Target, a siderophore-interacting protein C-terminal domain-containing protein from Pseudonocardiaceae: MGRSVGFRAGNSGYRAPSTGTVLLVADETALPALAAILESGVPADTRIFAEVPGEDHRVDLDGPVTWLYRGTDAPGTHVLRAITDLPPPAPDYAWVCGESGLATAVRRHLVKDRGVDRRSVTFSGYWKLGAART

Starting design, a 63-residue minibinder: DEEEEREKLVEKIEKLAEEKKDPNLLKMAKSALFYISNGEPPDGSEKSPVENLREIYRFLEKR

The binder's second helix lies against target Glu28 to Pro32 and the target loop from Glu55 to Val59. Its third helix reaches target Pro32 to Glu39, while the connecting loop meets the target around Gly125 and Tyr126.

Every structure and outcome here is computed, and nothing comes from a binding measurement. Mutations and residues belong to the binder unless marked as the target's. Each round starts from the best design so far and is compared with it.

## Round 1

What does K47E+F59M, in the loop and third helix, do?

Prediction: A large predicted loss. Lys47 originally hydrogen-bonds to target Ser12 and Tyr126, and Phe59 rests on target Pro32 and Ala35. The variant cannot be placed reliably, so its contacts offer no explanation.

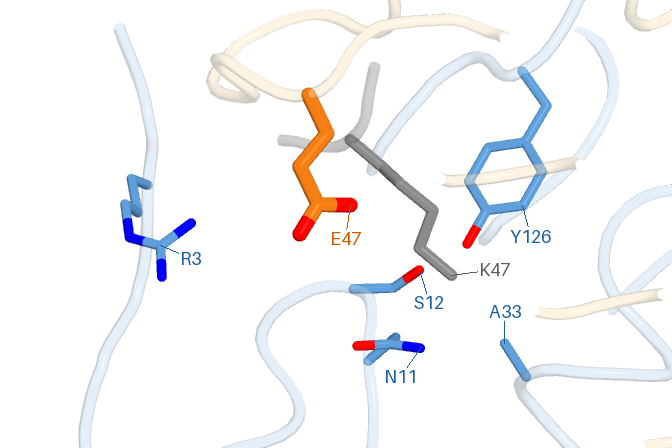
K47E, overlaid on the earlier pose, with the old side chain gray, the new one orange and target residues, including Ser12 and Tyr126, blue. In every panel, a dashed line is a polar contact in that particular model; a bond that most other predictions lack is treated as absent in the text.

## Round 2

How does Y35N+K47I, in the second helix and loop, fare?

Prediction: It ranks higher and is carried forward. Asn35 keeps tyrosine's contact with target Trp127 and adds a hydrogen bond to target Glu28. Ile47 trades lysine's hydrogen bonds for nonpolar contact with target Tyr126. Either could account for the gain.

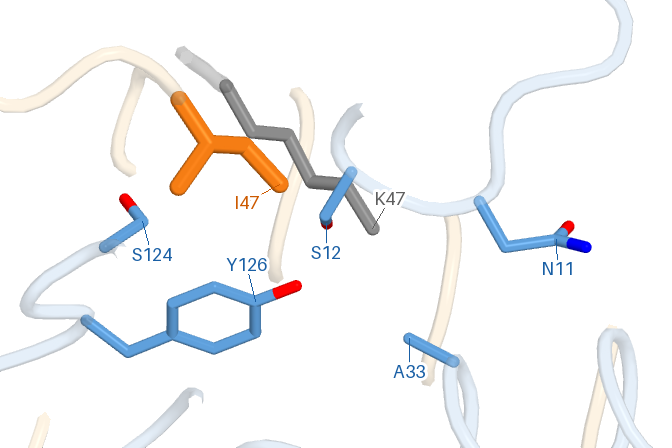
K47I beside target Ser12 and Tyr126.

## Round 3

What follows from N38E+E46D, in the second helix and loop?

Prediction: Computed binding goes up, and both mutations stay. Position 38 makes no lasting contact before or after. Glu46 only grazes target Ser124, whereas Asp46 forms a backbone hydrogen bond with it, suggesting that the shorter residue fits this strand better.

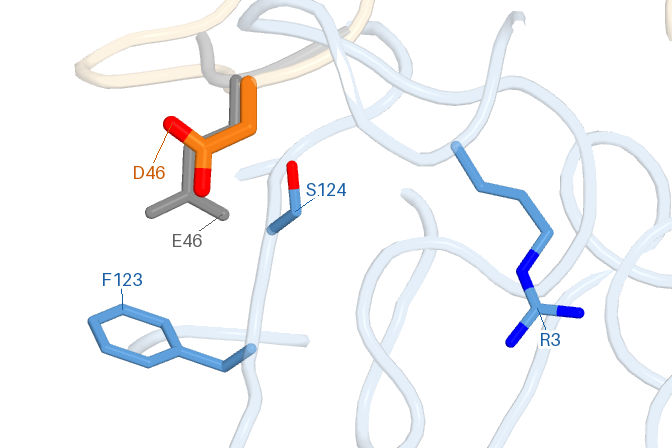
E46D beside target Phe123 and Ser124.

## Round 4

Does the loop pair E40M+D46Q help or hurt?

Prediction: The variant ranks lower. Met40 loses the bond between Glu40's backbone and that of target Lys128, and Gln46 loses the one to target Ser124. These side chains may influence how the backbone lines up.

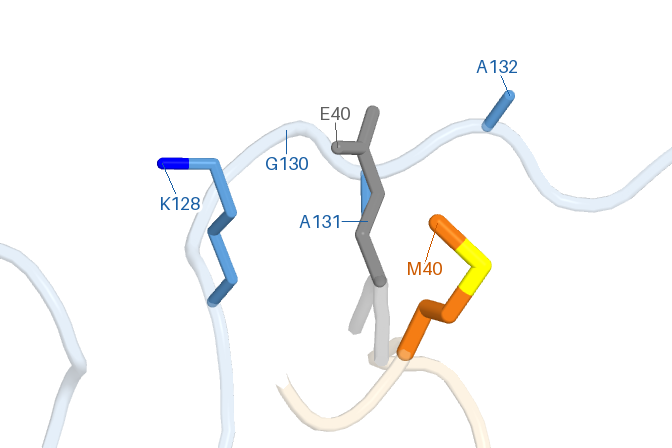
E40M near target Lys128 and Gly130.

## Round 5

What happens with I36A+I56L, in the second and third helices?

Prediction: Computed binding goes down. Ile36 sits against target Thr29, which the smaller alanine hardly reaches. Leu56 preserves the contact with target Pro32, so lost packing at 36 seems the likelier cause.

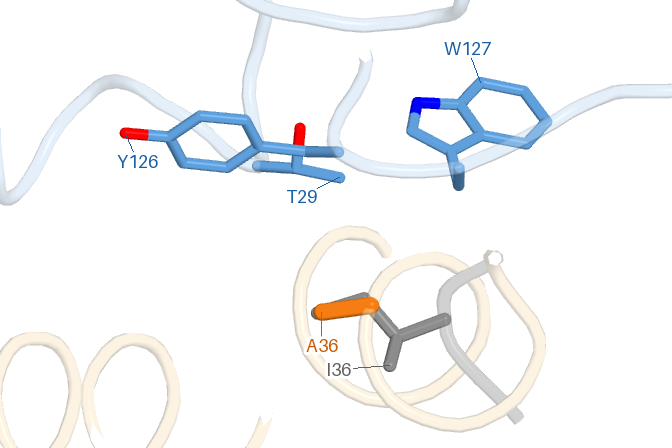
I36A near target Thr29 and Trp127.

## Round 6

How does the conservative loop pair D46E+I47V compare?

Prediction: It brings a predicted loss. Val47 still meets target Tyr126, but Glu46 gives up the backbone bond to target Ser124. As in round 3, length appears to matter even with charge unchanged.

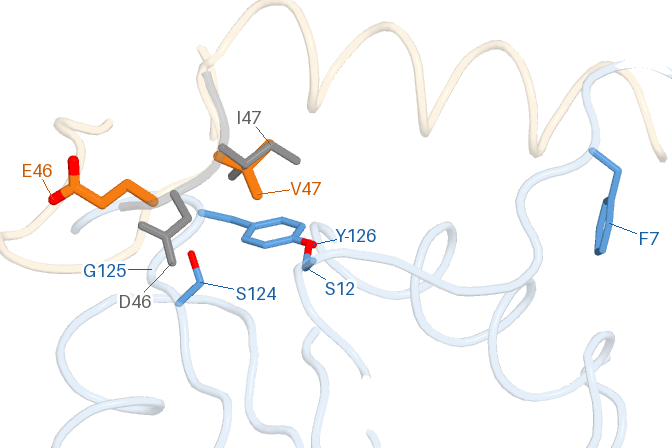
D46E+I47V beside target Ser124 and Tyr126.

## Round 7

What comes of P41L+F59L, in the loop and third helix?

Prediction: The design ranks far lower. Leu59 keeps target Pro32 but loses phenylalanine's reach to target Ala35 and Val59, and the binder shifts. Position 41 makes little contact either way, though removing proline may loosen the loop.

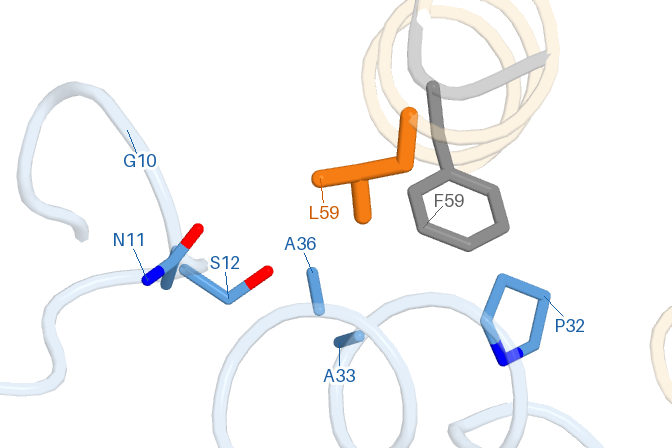
F59L near target Pro32 and Ala33, with the old binder overlaid on the new pose.

## Round 8

Where does A32L+E40Q, in the second helix and loop, rank?

Prediction: Far lower. Ala32 fits against target Glu28 and Thr29; leucine meets target Thr29 and Pro32 instead. Ser31 and Asn35 lose their hydrogen bonds to target Glu28, suggesting crowding, and Gln40 loses the hold on target Lys128.

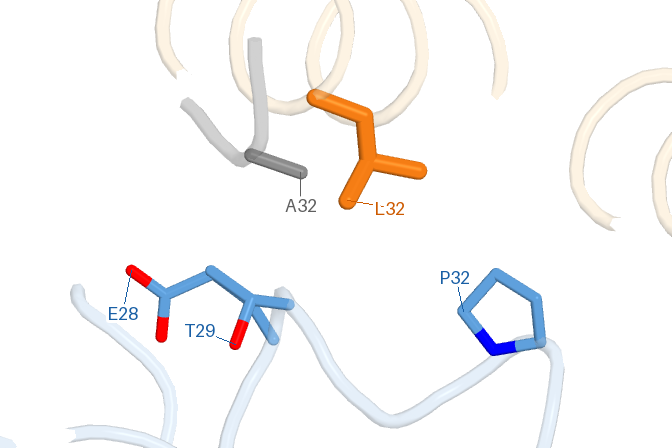
A32L against target Glu28, Thr29 and Pro32.

## Round 9

What does I56Y+F59D do in the third helix?

Prediction: Computed binding goes down sharply. Tyr56 keeps target Pro32 and adds a hydrogen bond to target Glu39, but Asp59 makes no stable contact and the binder moves. A carboxylate probably suits Phe59's nonpolar patch poorly.

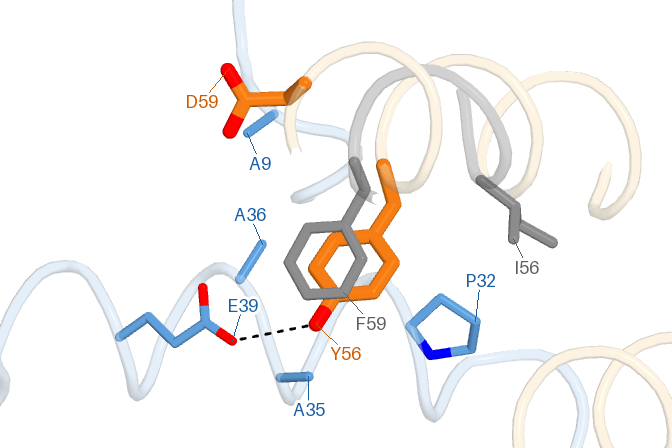
I56Y+F59D near target Pro32, Ala35 and Glu39, with the old binder overlaid on the new pose.

## Round 10

How does M28K+A32S, in the second helix, turn out?

Prediction: The predicted loss is large. Met28 lies on target Glu28, Leu31 and Val59, with Ala32 alongside. Adding charge and polarity may disrupt this partly hydrophobic seam, although no dependable placement emerges to support that reading.

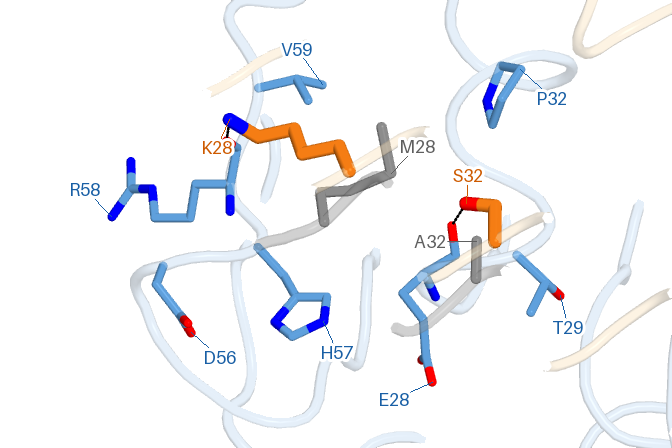
M28K+A32S with target Glu28, Thr29 and Val59.

## Round 11

What is the effect of P23N+N35E, also in the second helix?

Prediction: It ranks lower. Position 23 only brushes target Asp56 with either residue. Glu35 replaces asparagine's hydrogen bond to target Glu28 with a nearby negative charge, which probably repels it.

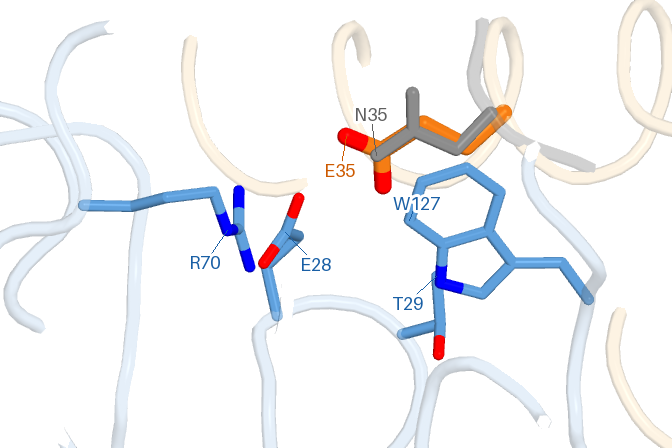
N35E beside target Glu28 and Trp127.

## Round 12

How do the larger side chains of N24R+A32H fare on this helix?

Prediction: Computed binding falls steeply. Arg24 forms a salt bridge with target Asp60, but approaches the positive target Arg58 and loses Asn24's hydrogen bonds to the target backbone. His32 bonds to target Thr29, yet Met28 loses packing, again suggesting crowding.

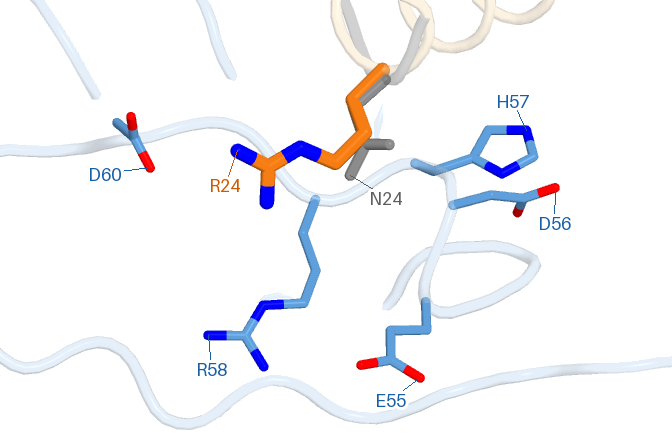
N24R near target Arg58 and Asp60.

## Round 13

What about N35R+N52I, in the second and third helices?

Prediction: This pair ranks far lower. Arg35 exchanges the hydrogen bond to target Glu28 for a salt bridge, perhaps offset by the like charge of nearby target Arg70. Position 52 touches target Tyr126 either way, while Asn24 loses its original bonds to the target backbone.

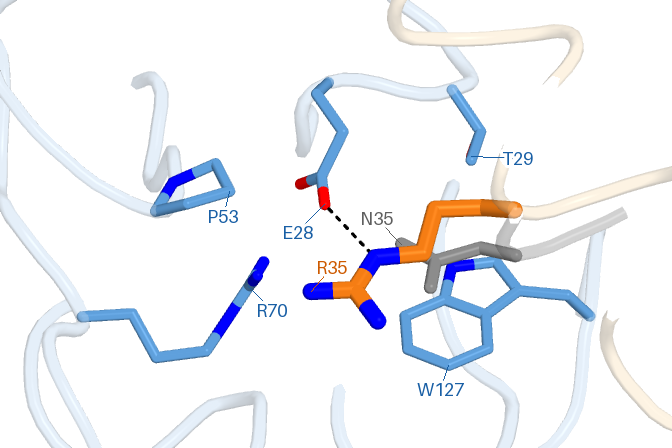
N35R near target Glu28, Arg70 and Trp127.

## Round 14

Which way does N35Y+D46H, in the second helix and loop, move computed binding?

Prediction: Down, by a wide margin. Tyr35 still meets target Trp127 but loses the hydrogen bond to target Glu28, and His46 loses the one to target Ser124. Both sites appear to prefer compact polar residues.

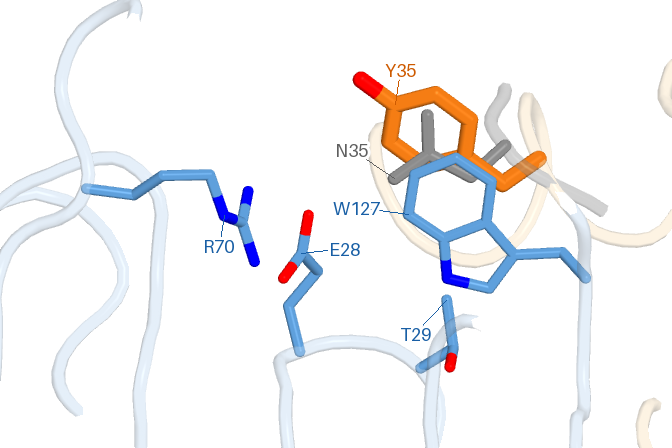
N35Y beside target Glu28, Thr29 and Trp127.

## Round 15

What if E51F+E55L makes the third helix more hydrophobic?

Prediction: The result is a predicted loss. Phe51 gains contact with target Asn11, but leucine cannot reproduce Glu55's hydrogen bond to the backbone of target Gly10. Met28 and Ser31 also leave target Glu28, which may outweigh the new packing.

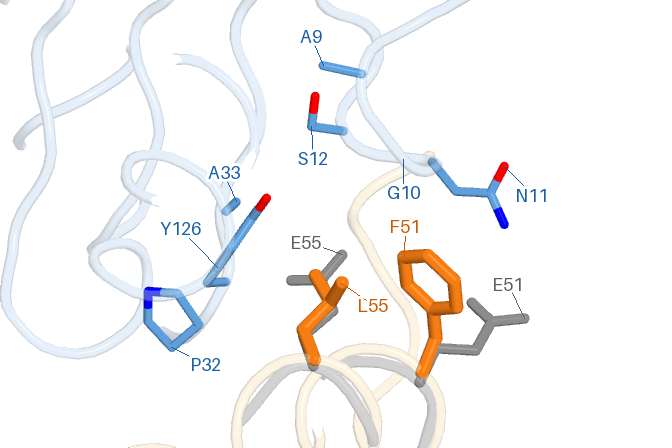
E51F+E55L near target Gly10 and Asn11.

## Round 16

How does L25Y+E51V, in the second and third helices, compare?

Prediction: It ranks far lower. Leu25 skims target Val59, Tyr25 skims target Glu39, and position 51 stays disengaged. These slight contacts do not explain the result, although Asn24 and Ser31 lose hydrogen bonds elsewhere.

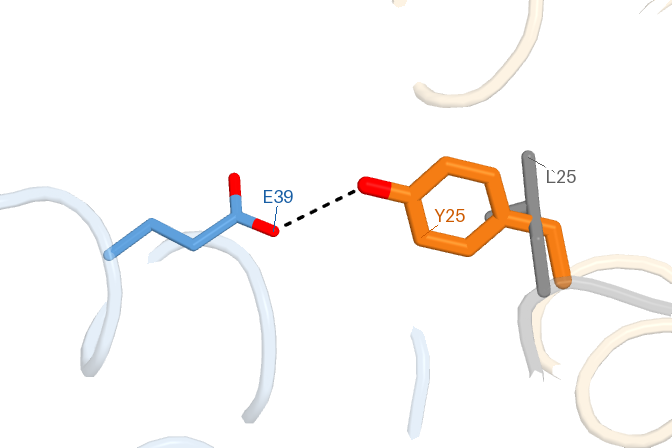
L25Y near target Glu39, with the old binder overlaid on the new pose.

## Round 17

What follows from G39N+E55Q, in the loop and third helix?

Prediction: A large predicted gain, and both mutations are kept. Gly39 scarcely reaches the target, whereas Asn39 lies against target Trp127 and Lys128 and hydrogen-bonds to the backbone of target Gly130. Gln55 bonds to target Ser12 in place of target Gly10, and Glu3 gains a salt bridge with target Arg133. The amides plausibly suit these polar loops, but their contributions cannot be separated.

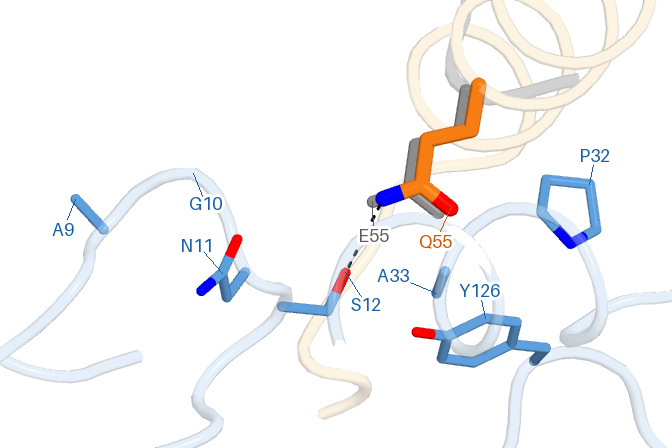
E55Q near target Gly10 and Ser12.

## Round 18

Does P41V+N52I, in the loop and third helix, help or hurt?

Prediction: Computed binding goes down. Position 41 remains in faint contact, and Ile52 settles more fully against target Tyr126, but Ser31 loses target Glu28. As in round 7, proline may help shape the loop.

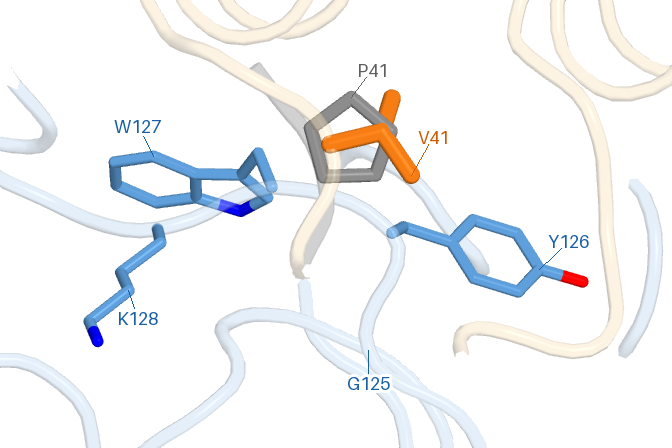
P41V near target Gly125 and Tyr126.

## Round 19

What does E3R+D46G, in the first helix and loop, do?

Prediction: The variant ranks far lower. Arg3 loses the salt bridge to target Arg133, and Gly46 loses the backbone bond to target Ser124. Charge reversal and a more flexible loop could both contribute.

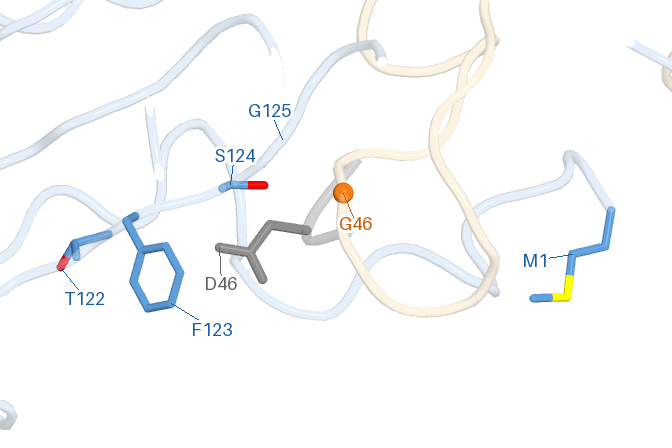
D46G beside target Ser124 and Gly125.

## What the target wants

The best design overall comes from round 17, carries Y35N+N38E+G39N+E46D+K47I+E55Q and ranks far higher than the start, with a confidently predicted interface.

Final sequence: DEEEEREKLVEKIEKLAEEKKDPNLLKMAKSALFNISENEPPDGSDISPVENLRQIYRFLEKR

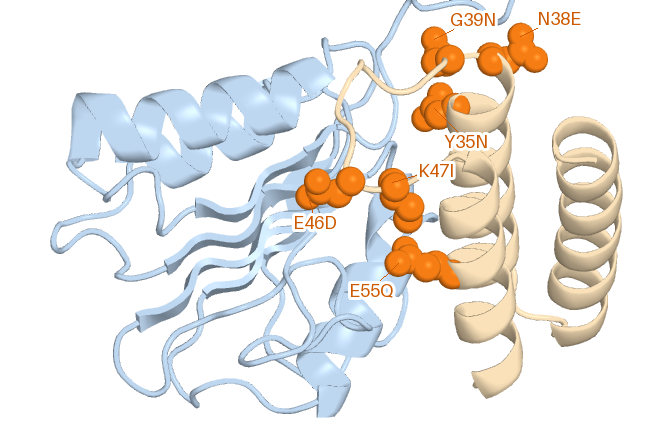
The final complex, with the target pale blue, the binder pale orange and side chains that differ from the start as orange spheres.

Because mutations come in pairs, preferences at single positions are inferences. On the second helix, the predictions favor a close fit around target Glu28 and Thr29: nonpolar Met28 and Ile36, small Ala32, and compact hydrogen-bond donors at Ser31 and Asn35. Asn24 holds the backbone of target Glu55 and Arg58. On the third helix, aromatic Phe59 covers target Pro32, Ala35 and Val59, while polar Gln55 reaches target Ser12.

In the loop, the predictions favor Asn39, Glu40 and Asp46 for backbone hydrogen bonding along target Ser124 to Ala131, Pro41 for shape, and nonpolar Ile47 against target Tyr126. Acidic Glu3 and Glu40 complement target Arg133.

They disfavor bulk at 24 or 32, charge at 28, 35 or 59, and replacing Pro41 or Asp46. They also argue against adding a contact at the expense of the hydrogen bonds around target Glu28.